Substitutions in an antibody Fv against an Actinomycetes ATP-binding protein

The target is an ATP-binding protein from Actinomycetes: MEVKIGVTDSSRELVISSAQTPDEVEKLVTTALSQGSDQPGLLSLTDEKGRRFLVQTAKIAYVEIGIADSRRVGFGIGSDAATGAS

The starting Fv, numbered sequentially along its heavy (H:) and light (L:) chains, is: VH: QVQLVQSGGGVVQPRRSLRLSCAASGFTFSDYLMHWVRQAPGKGLEWVAVIWLGNDGKYYADSVKGRFTVSRDNSKNTLYLQMNSLRAEDTSVYYCARDDQELEDPVVVDSILGTWGQGTLVTVSS VL: QPVLTQPPSASGSPGQRVTISCSGSSSNDIIDVVNWYQQLPGTAPKLLIYSNSERPSGVPDRFSGSKSGTSASLAISGLQSEDEAVYYCAALDVSRGASVVFGGGTKLTVL

The two are predicted to dock like this:
Amino acid sequence: MEVKIGVTDSSRELVISSAQTPDEVEKLVTTALSQGSDQPGLLSLTDEKGRRFLVQTAKIAYVEIGIADSRRVGFGIGSDAATGAS
Amino acid sequence: QVQLVQSGGGVVQPRRSLRLSCAASGFTFSDYLMHWVRQAPGKGLEWVAVIWLGNDGKYYADSVKGRFTVSRDNSKNTLYLQMNSLRAEDTSVYYCARDDQELEDPVVVDSILGTWGQGTLVTVSS
Amino acid sequence: QPVLTQPPSASGSPGQRVTISCSGSSSNDIIDVVNWYQQLPGTAPKLLIYSNSERPSGVPDRFSGSKSGTSASLAISGLQSEDEAVYYCAALDVSRGASVVFGGGTKLTVL
Repeated sequence: MEVKIGVTDSSRELVISSAQTPDEVEKLVTTALSQGSDQPGLLSLTDEKGRRFLVQTAKIAYVEIGIADSRRVGFGIGSDAATGAS
Repeated sequence: QVQLVQSGGGVVQPRRSLRLSCAASGFTFSDYLMHWVRQAPGKGLEWVAVIWLGNDGKYYADSVKGRFTVSRDNSKNTLYLQMNSLRAEDTSVYYCARDDQELEDPVVVDSILGTWGQGTLVTVSS
Repeated sequence: QPVLTQPPSASGSPGQRVTISCSGSSSNDIIDVVNWYQQLPGTAPKLLIYSNSERPSGVPDRFSGSKSGTSASLAISGLQSEDEAVYYCAALDVSRGASVVFGGGTKLTVL
């Protein structure tokens, strides 16, 4: 499933294809955002290929935790783009 | 050629301070995360600290948190480790290392220590 | 704190294949991406394998890495006397603000 992270002061949006459930991702996000005052917080997500993404929580504007919908399936071309996750 | 040249080590008494330096060349220093890693005599590697771009995004091992400060001067291509309140267990060879992943602000993919300095010995003798 | 466990030593004869294991505890999810470092006697560590199985430029293809679940493995084929070193696996520990966790190291002896 797809996770989107909006970055403050940037037009960049990260799109991560996660093998984890929406609930697991939500727990990671809430844990990272509630991390404390003693070091800057980091969000860590791993994509389906095993790549690890580290994002400074101070620079996160929003996190969208995707659920399956037709737009993810149909990136338009071929519709078989269940691969068409970003 | 990518290179990290270290300086600033030595023998110090407990509770004193020391500052280590790591001079970078052959790459755009400001684009890379930088790490400190140490190795006690006869022991394995222990990660100490990382600094993201500029002087924001500093992270420390619990063993040094509150006593050590990592910093960088991008205009001088130099990484620093300020070590305060030194203890005997801080005796180690200290390495600086470049994270080879060029930072895509504010995202890092992996941490890969691809270039290392030569090491600087710090001995804290009681 | 997460722990990466390596055997403290390994050995092989010239020309043989040797493997070095690296495992994380089952209560620890940090071993998703594993890097390997070689430290020759009296020198700084050198990156040997990154992203589980990728070789940096200049590392011979007789060095290979793999990962399965919470275990990773470094394989050295065609063992040479110059391979005598300490080998470290490493992974991220995100619970500590992007810290790197090293295994205890494996001292490889070439017989």

All structures and effects described here are computed predictions that no experiment has verified.

H:G57S + L:V100W is worth a look, because it is predicted to improve binding. In CDR-H2, a glycine that grazes target P40 and Q56 (target residues carry no prefix) becomes a serine that hydrogen-bonds to Q56. The CDR-L3 tryptophan just reaches L54, where valine had no steady contact. The pose also shifts: H:V107 gains V55, H:D110 the R52 backbone and L:V33 T46, while H:D105 loses its salt bridge to K59 and L:V94 leaves R52. Neither substitution can be credited alone, and both enter the baseline.

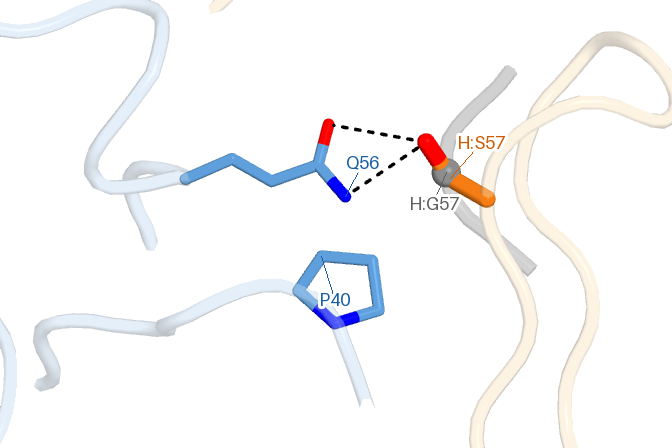
H:G57S beside P40 and Q56, with the old side chain gray, the new one orange and target residues blue. Dashes in these pictures mark polar contacts in a single prediction; the discussion ignores those that don't recur across predictions.

For H:V109F, the predicted call is worse. This CDR-H3 valine rests against R51 and F53, whereas phenylalanine only skims R52, F53 and L54. Its neighbours H:P106, H:V107 and H:D110 also lose contacts, suggesting that the ring is too bulky to let the loop settle. Valine stays.

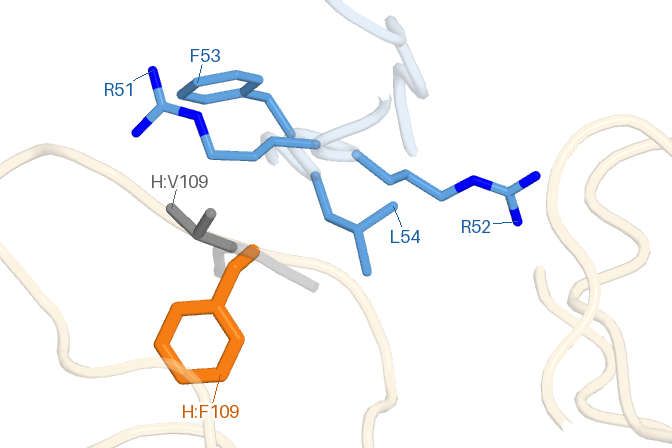
H:V109F with target R51, R52, F53 and L54.

With L:V94A, the modelled hold on the target loosens. The CDR-L3 valine packs against S44, but alanine merely brushes S44 and Q35, and H:Y59 loses its hydrogen bond to the P40 backbone. The extra bulk of valine probably helps seat the loop, and it is retained.

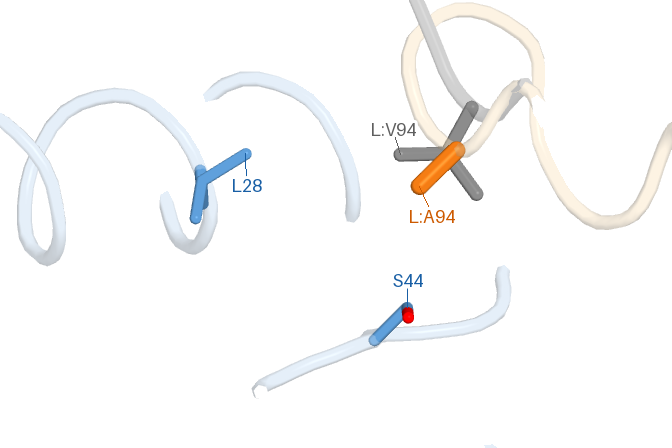
L:V94A with target L28 and S44.

H:I112R merits attention because it improves predicted binding. Neither side chain at this CDR-H3 position touches the target steadily, so direct contacts do not explain the gain. Elsewhere, H:W52 picks up L54 and L:V94 picks up L28, while H:V109 leaves R51. The arginine joins the baseline.

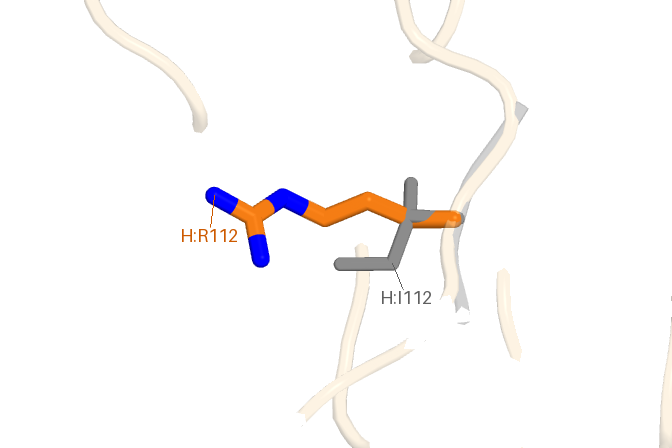
H:I112R, with no target residue near enough to draw.

On H:P106N, the computed verdict is better. Proline lies against V7 and K59; asparagine instead hydrogen-bonds to the T8 backbone, and the adjacent H:D105 now packs and hydrogen-bonds with S10. Either the polar amide or the release of proline's backbone constraint could be helping CDR-H3. The substitution is carried forward.

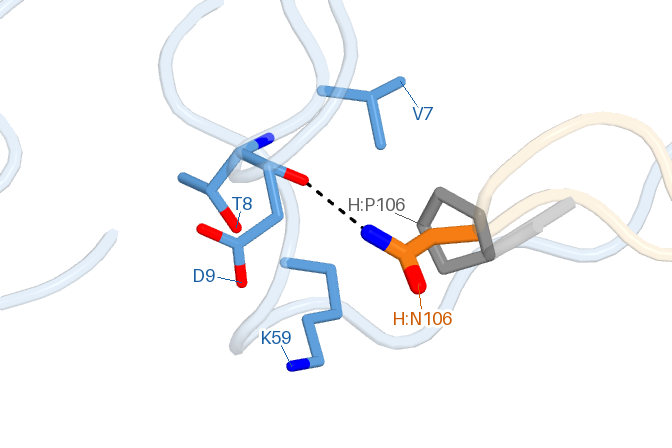
H:P106N with target V7, T8, D9 and K59.

With H:D105V + H:V109S, the predicted grip weakens. H:V105 packs against D9 and S10 but cannot make the aspartate's hydrogen bond. H:S109 still meets F53, yet H:V107 loses that ring and H:D110 loses a hydrogen bond to the R52 backbone. A small polar serine may be a poor partner for F53, though this round cannot separate the substitutions. Both are dropped.

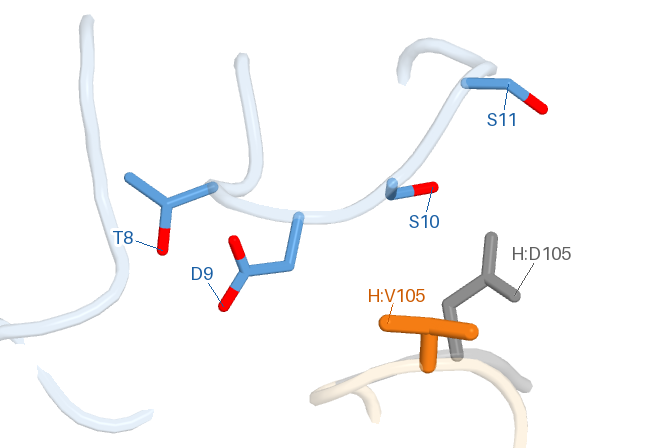
H:D105V with target T8, D9, S10 and S11.

H:D105G + H:D110E deserves a look, as it is expected to strengthen binding. Glycine gives up S10 altogether. Glutamate preserves the packing against R51 and the main-chain pairing with R52, but not the aspartate's additional bond to that backbone. These losses do not account for an improvement, although glycine might relieve strain in CDR-H3. The pair becomes part of the baseline.

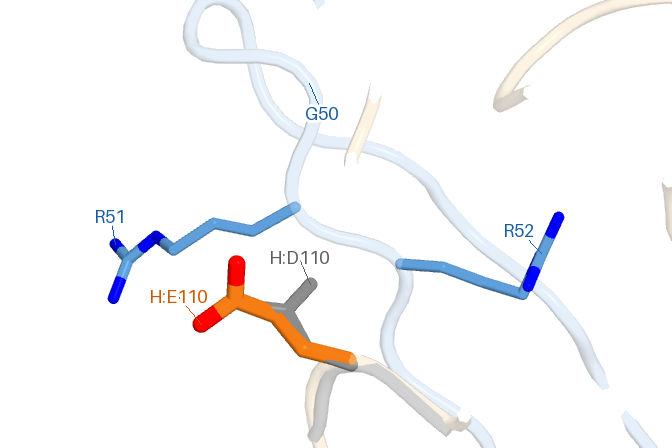
H:D110E with target G50, R51 and R52.

For H:K58G, the prediction is no real difference. The CDR-H2 lysine only grazes Q39 and P40, and glycine still grazes P40, so the side chain seems to contribute little. The L:V94 backbone gains a hydrogen bond to Q35 as L:A98 comes off L42. The baseline stands.

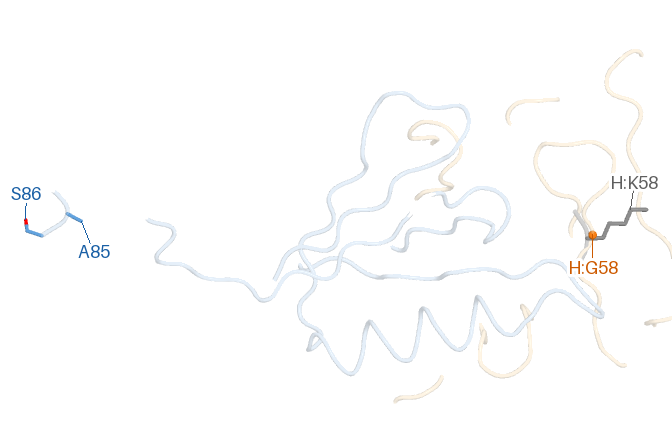
H:K58G with target A85 and S86.

With H:V109I + H:E110Q, the modelled hold is essentially unchanged. Isoleucine sits against F53 as valine does, and glutamine keeps both the R51 packing and the main-chain bond to R52. A negative charge at H:110 therefore looks dispensable, despite the neighbouring arginines. Neither substitution is adopted.

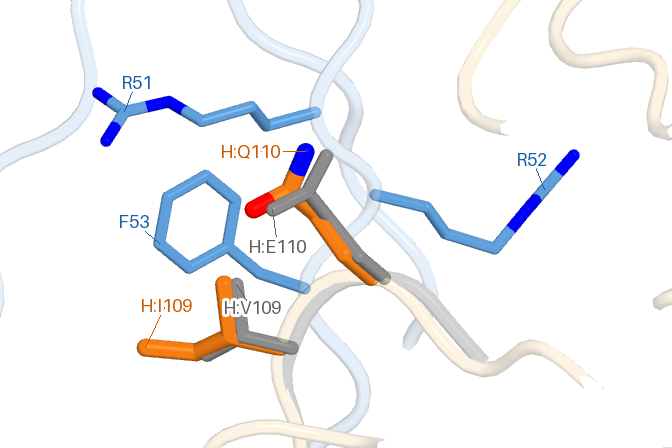
H:V109I + H:E110Q with target R51, R52 and F53.

H:N106Q + L:A91G is of interest because it hardly moves predicted binding. In the current baseline, H:N106 makes only glancing contacts; the longer glutamine reaches V7 and K59 and bonds to the T8 backbone. L:91 in CDR-L3 has no steady contact either way. The added interactions bring no net benefit, perhaps being offset elsewhere, and the pair is set aside.

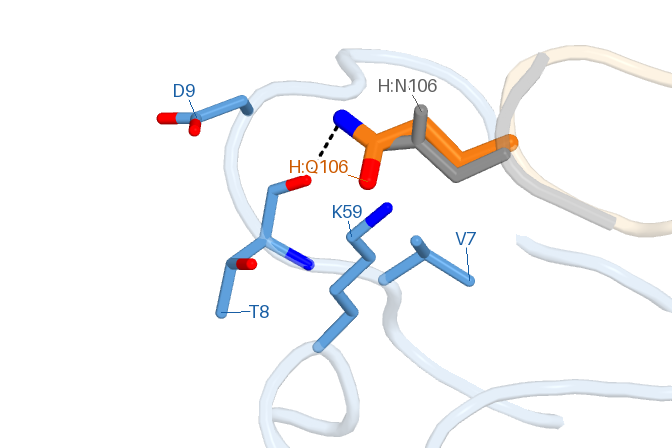
H:N106Q with target V7, T8, D9 and K59.

On H:Y59H + L:L92Y, the computed call is worse. The CDR-H2 tyrosine lies across Q39, P40 and L42 and hydrogen-bonds to Q56 and the P40 backbone. The shorter histidine retains only the P40 and L42 packing. In CDR-L3, L:Y92 adds S44 to the leucine's contacts with R52 and L54. Losing the H:Y59 network is the likelier cause, though it is not isolated, and neither change is kept.

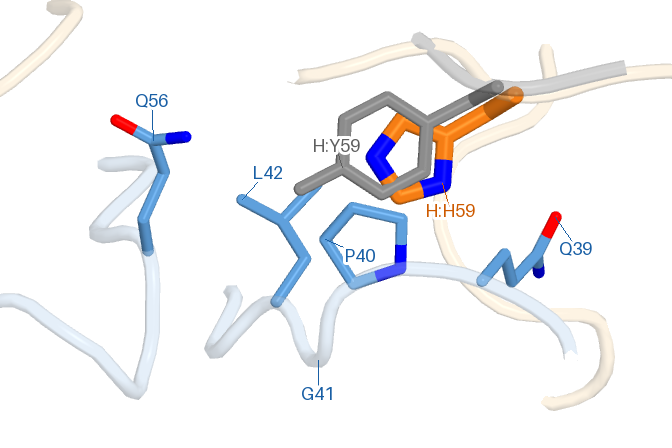
H:Y59H with target Q39, P40, G41, L42 and Q56.

With L:G97S + L:A98I, the expected hold stays about the same. Serine loses the glycine's faint touch on Q35, while the larger isoleucine spans Q35 as well as L42. This stretch of CDR-L3 appears to accept more bulk without rewarding it, and the baseline is unaltered.

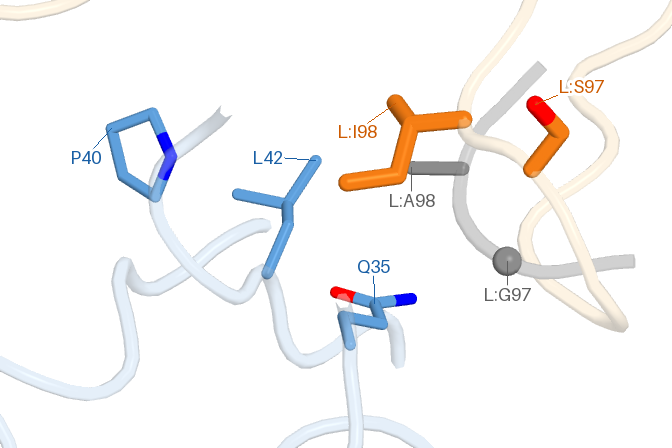
L:G97S + L:A98I with target Q35, P40 and L42.

H:N55Y + H:S111N is worth noting because it leaves predicted binding much as it was. H:55 in CDR-H2 makes no steady contact before or after. In CDR-H3, a serine that barely reaches L54 becomes an asparagine that packs there and hydrogen-bonds to R52. That bond may do little more than replace bonds to water. The pair is not carried forward.

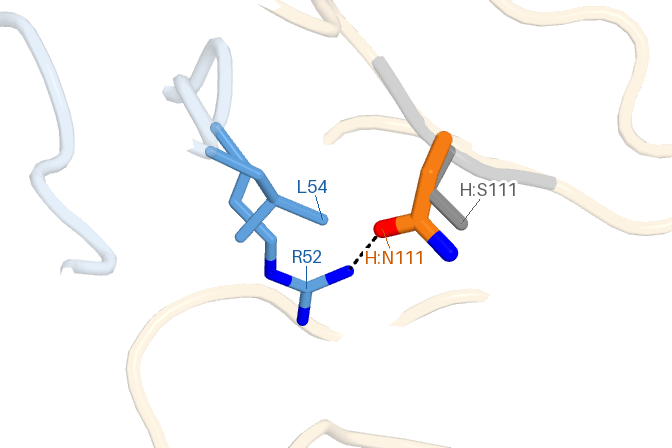
H:S111N with target R52 and L54.

For H:E104G + H:V108D, the predicted verdict is far worse. Glycine removes only light contacts with L14, R51 and F53. Aspartate keeps the valine's main-chain bond and packing with L54, but puts a charge against a hydrophobic side chain, which plausibly carries a heavy desolvation cost. Added flexibility from glycine could also contribute. The disruption spreads, as H:Y59 loses Q56, H:V107 loses F53 and L:V33 loses T46. Both substitutions are discarded.

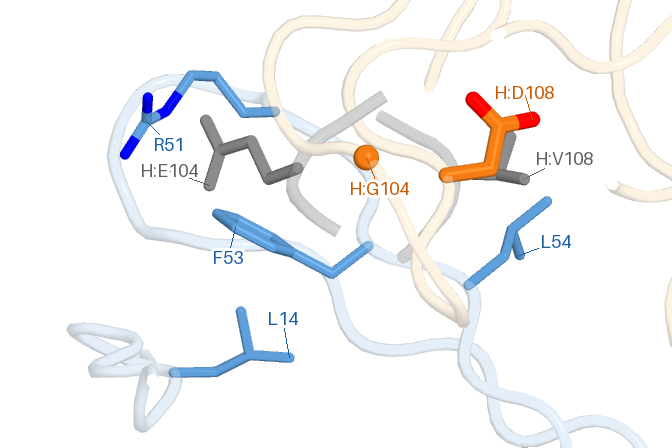
H:E104G + H:V108D with target L14, R51, F53 and L54.

With H:V107A + L:A98Q, the computed grip scarcely changes. Valine covers L14, F53 and V55, whereas alanine reaches only L14. Meanwhile, the glutamine extends from L42 to L54. One change may compensate for the other, or H:107 may simply be tolerant. The baseline keeps its existing residues.

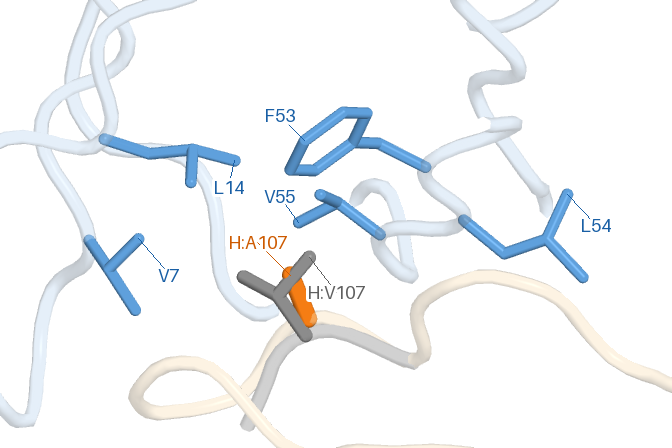
H:V107A with target V7, L14, F53, L54 and V55.

H:Y59L + L:V33D repays a look, because it is predicted to impair binding. Leucine, lacking both ring and hydroxyl, reduces the tyrosine's network to a brush with Q39. The CDR-L1 aspartate forms a salt bridge with R52 but gives up the valine's packing against T46, and L:D32 loses its hydrogen bond to T46. Suspicion again falls on replacing H:Y59, though either substitution could hurt. Neither is retained.

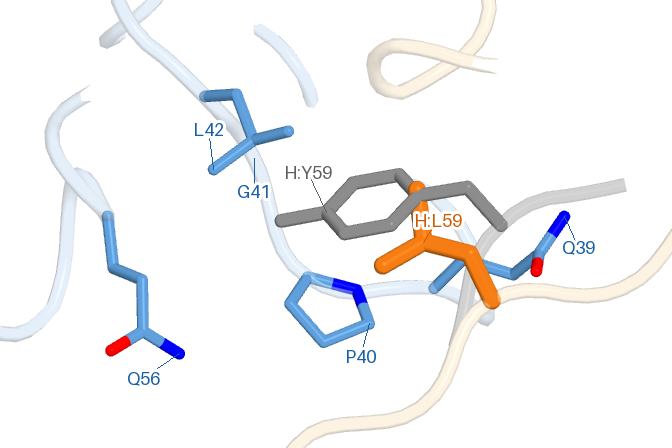
H:Y59L with target Q39, P40, G41, L42 and Q56.

On L:V33T, the modelled call is no appreciable difference. Threonine, similar in shape to valine, stays against R52 and trades the T46 packing for a hydrogen bond to the G50 backbone. The exchange seems roughly even, and valine remains.

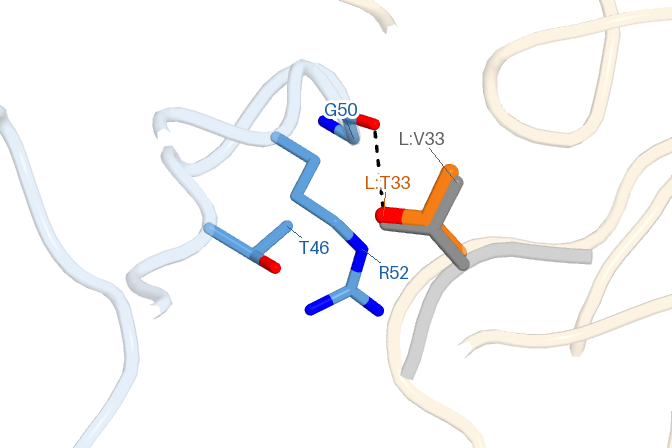
L:V33T with target T46, G50 and R52.

With L:S51F, the predicted hold loosens sharply. The CDR-L2 serine just touches G50 and R51; phenylalanine packs against them, while L:A98 loses L42. The contacts alone do not explain so large a drop, but a big ring here may wedge the light chain out of its preferred position. Serine is kept.

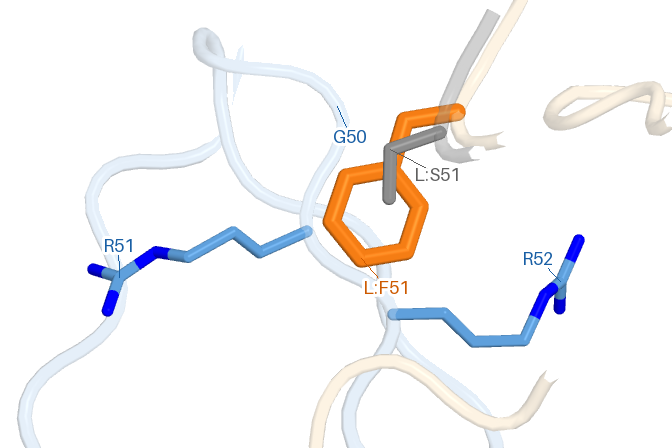
L:S51F with target G50, R51 and R52.

The best design is the baseline reached in round seven, carrying H:G57S + H:D105G + H:P106N + H:D110E + H:I112R + L:V100W. It is predicted to bind far better than the starting Fv, with a confidently modelled interface.

Its sequence is: VH: QVQLVQSGGGVVQPRRSLRLSCAASGFTFSDYLMHWVRQAPGKGLEWVAVIWLGNDSKYYADSVKGRFTVSRDNSKNTLYLQMNSLRAEDTSVYYCARDDQELEGNVVVESRLGTWGQGTLVTVSS VL: QPVLTQPPSASGSPGQRVTISCSGSSSNDIIDVVNWYQQLPGTAPKLLIYSNSERPSGVPDRFSGSKSGTSASLAISGLQSEDEAVYYCAALDVSRGASWVFGGGTKLTVL

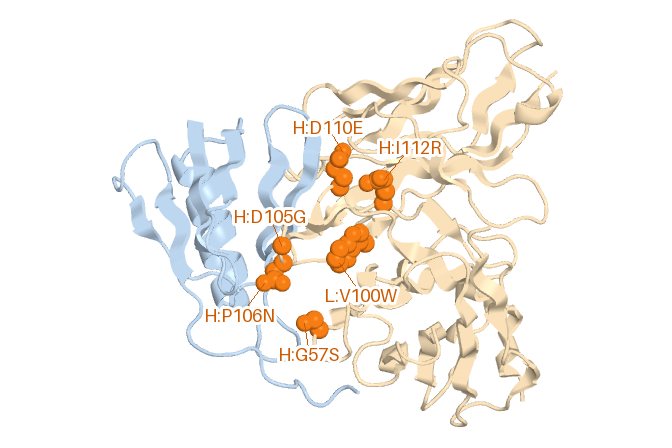
The final complex, with the target pale blue, the binder pale orange and side chains that differ from the start as orange spheres.

The predictions favor a binder that lays CDR-H3 along the target strand from R51 to V55, pairing the backbone of H:V108 with L54 and that of H:E110 with R52. Modest aliphatic side chains suit this surface: valine at H:108 against L54, and valine or isoleucine at H:109 against F53. H:V107 covers L14, F53 and V55. In paired substitutions, alanine is tolerated at H:107 and glutamine at H:110. Asparagine is preferred to proline at H:106, and arginine to isoleucine at H:112, although neither makes a firm contact in the final model.

At the patch formed by Q39, P40, L42 and Q56, the predictions favor tyrosine at H:59, which offers both a ring and a hydroxyl, supported by aromatic H:W52 and hydrogen-bonding H:S57. On the light chain, L:D32 bonds to T46, L:V33 or a threonine lies against R52, L:L92 and L:W100 cover L54, and L:94 does better with valine than alanine.

The clearest things to avoid are bulky rings like phenylalanine at H:109 and L:51. The paired rounds also caution against a charge at H:108, a small polar residue at H:109 and replacing H:Y59. Extra contacts elsewhere seldom improve predicted binding, so preserving the strand pairing and its hydrophobic packing appears to matter more than adding to them.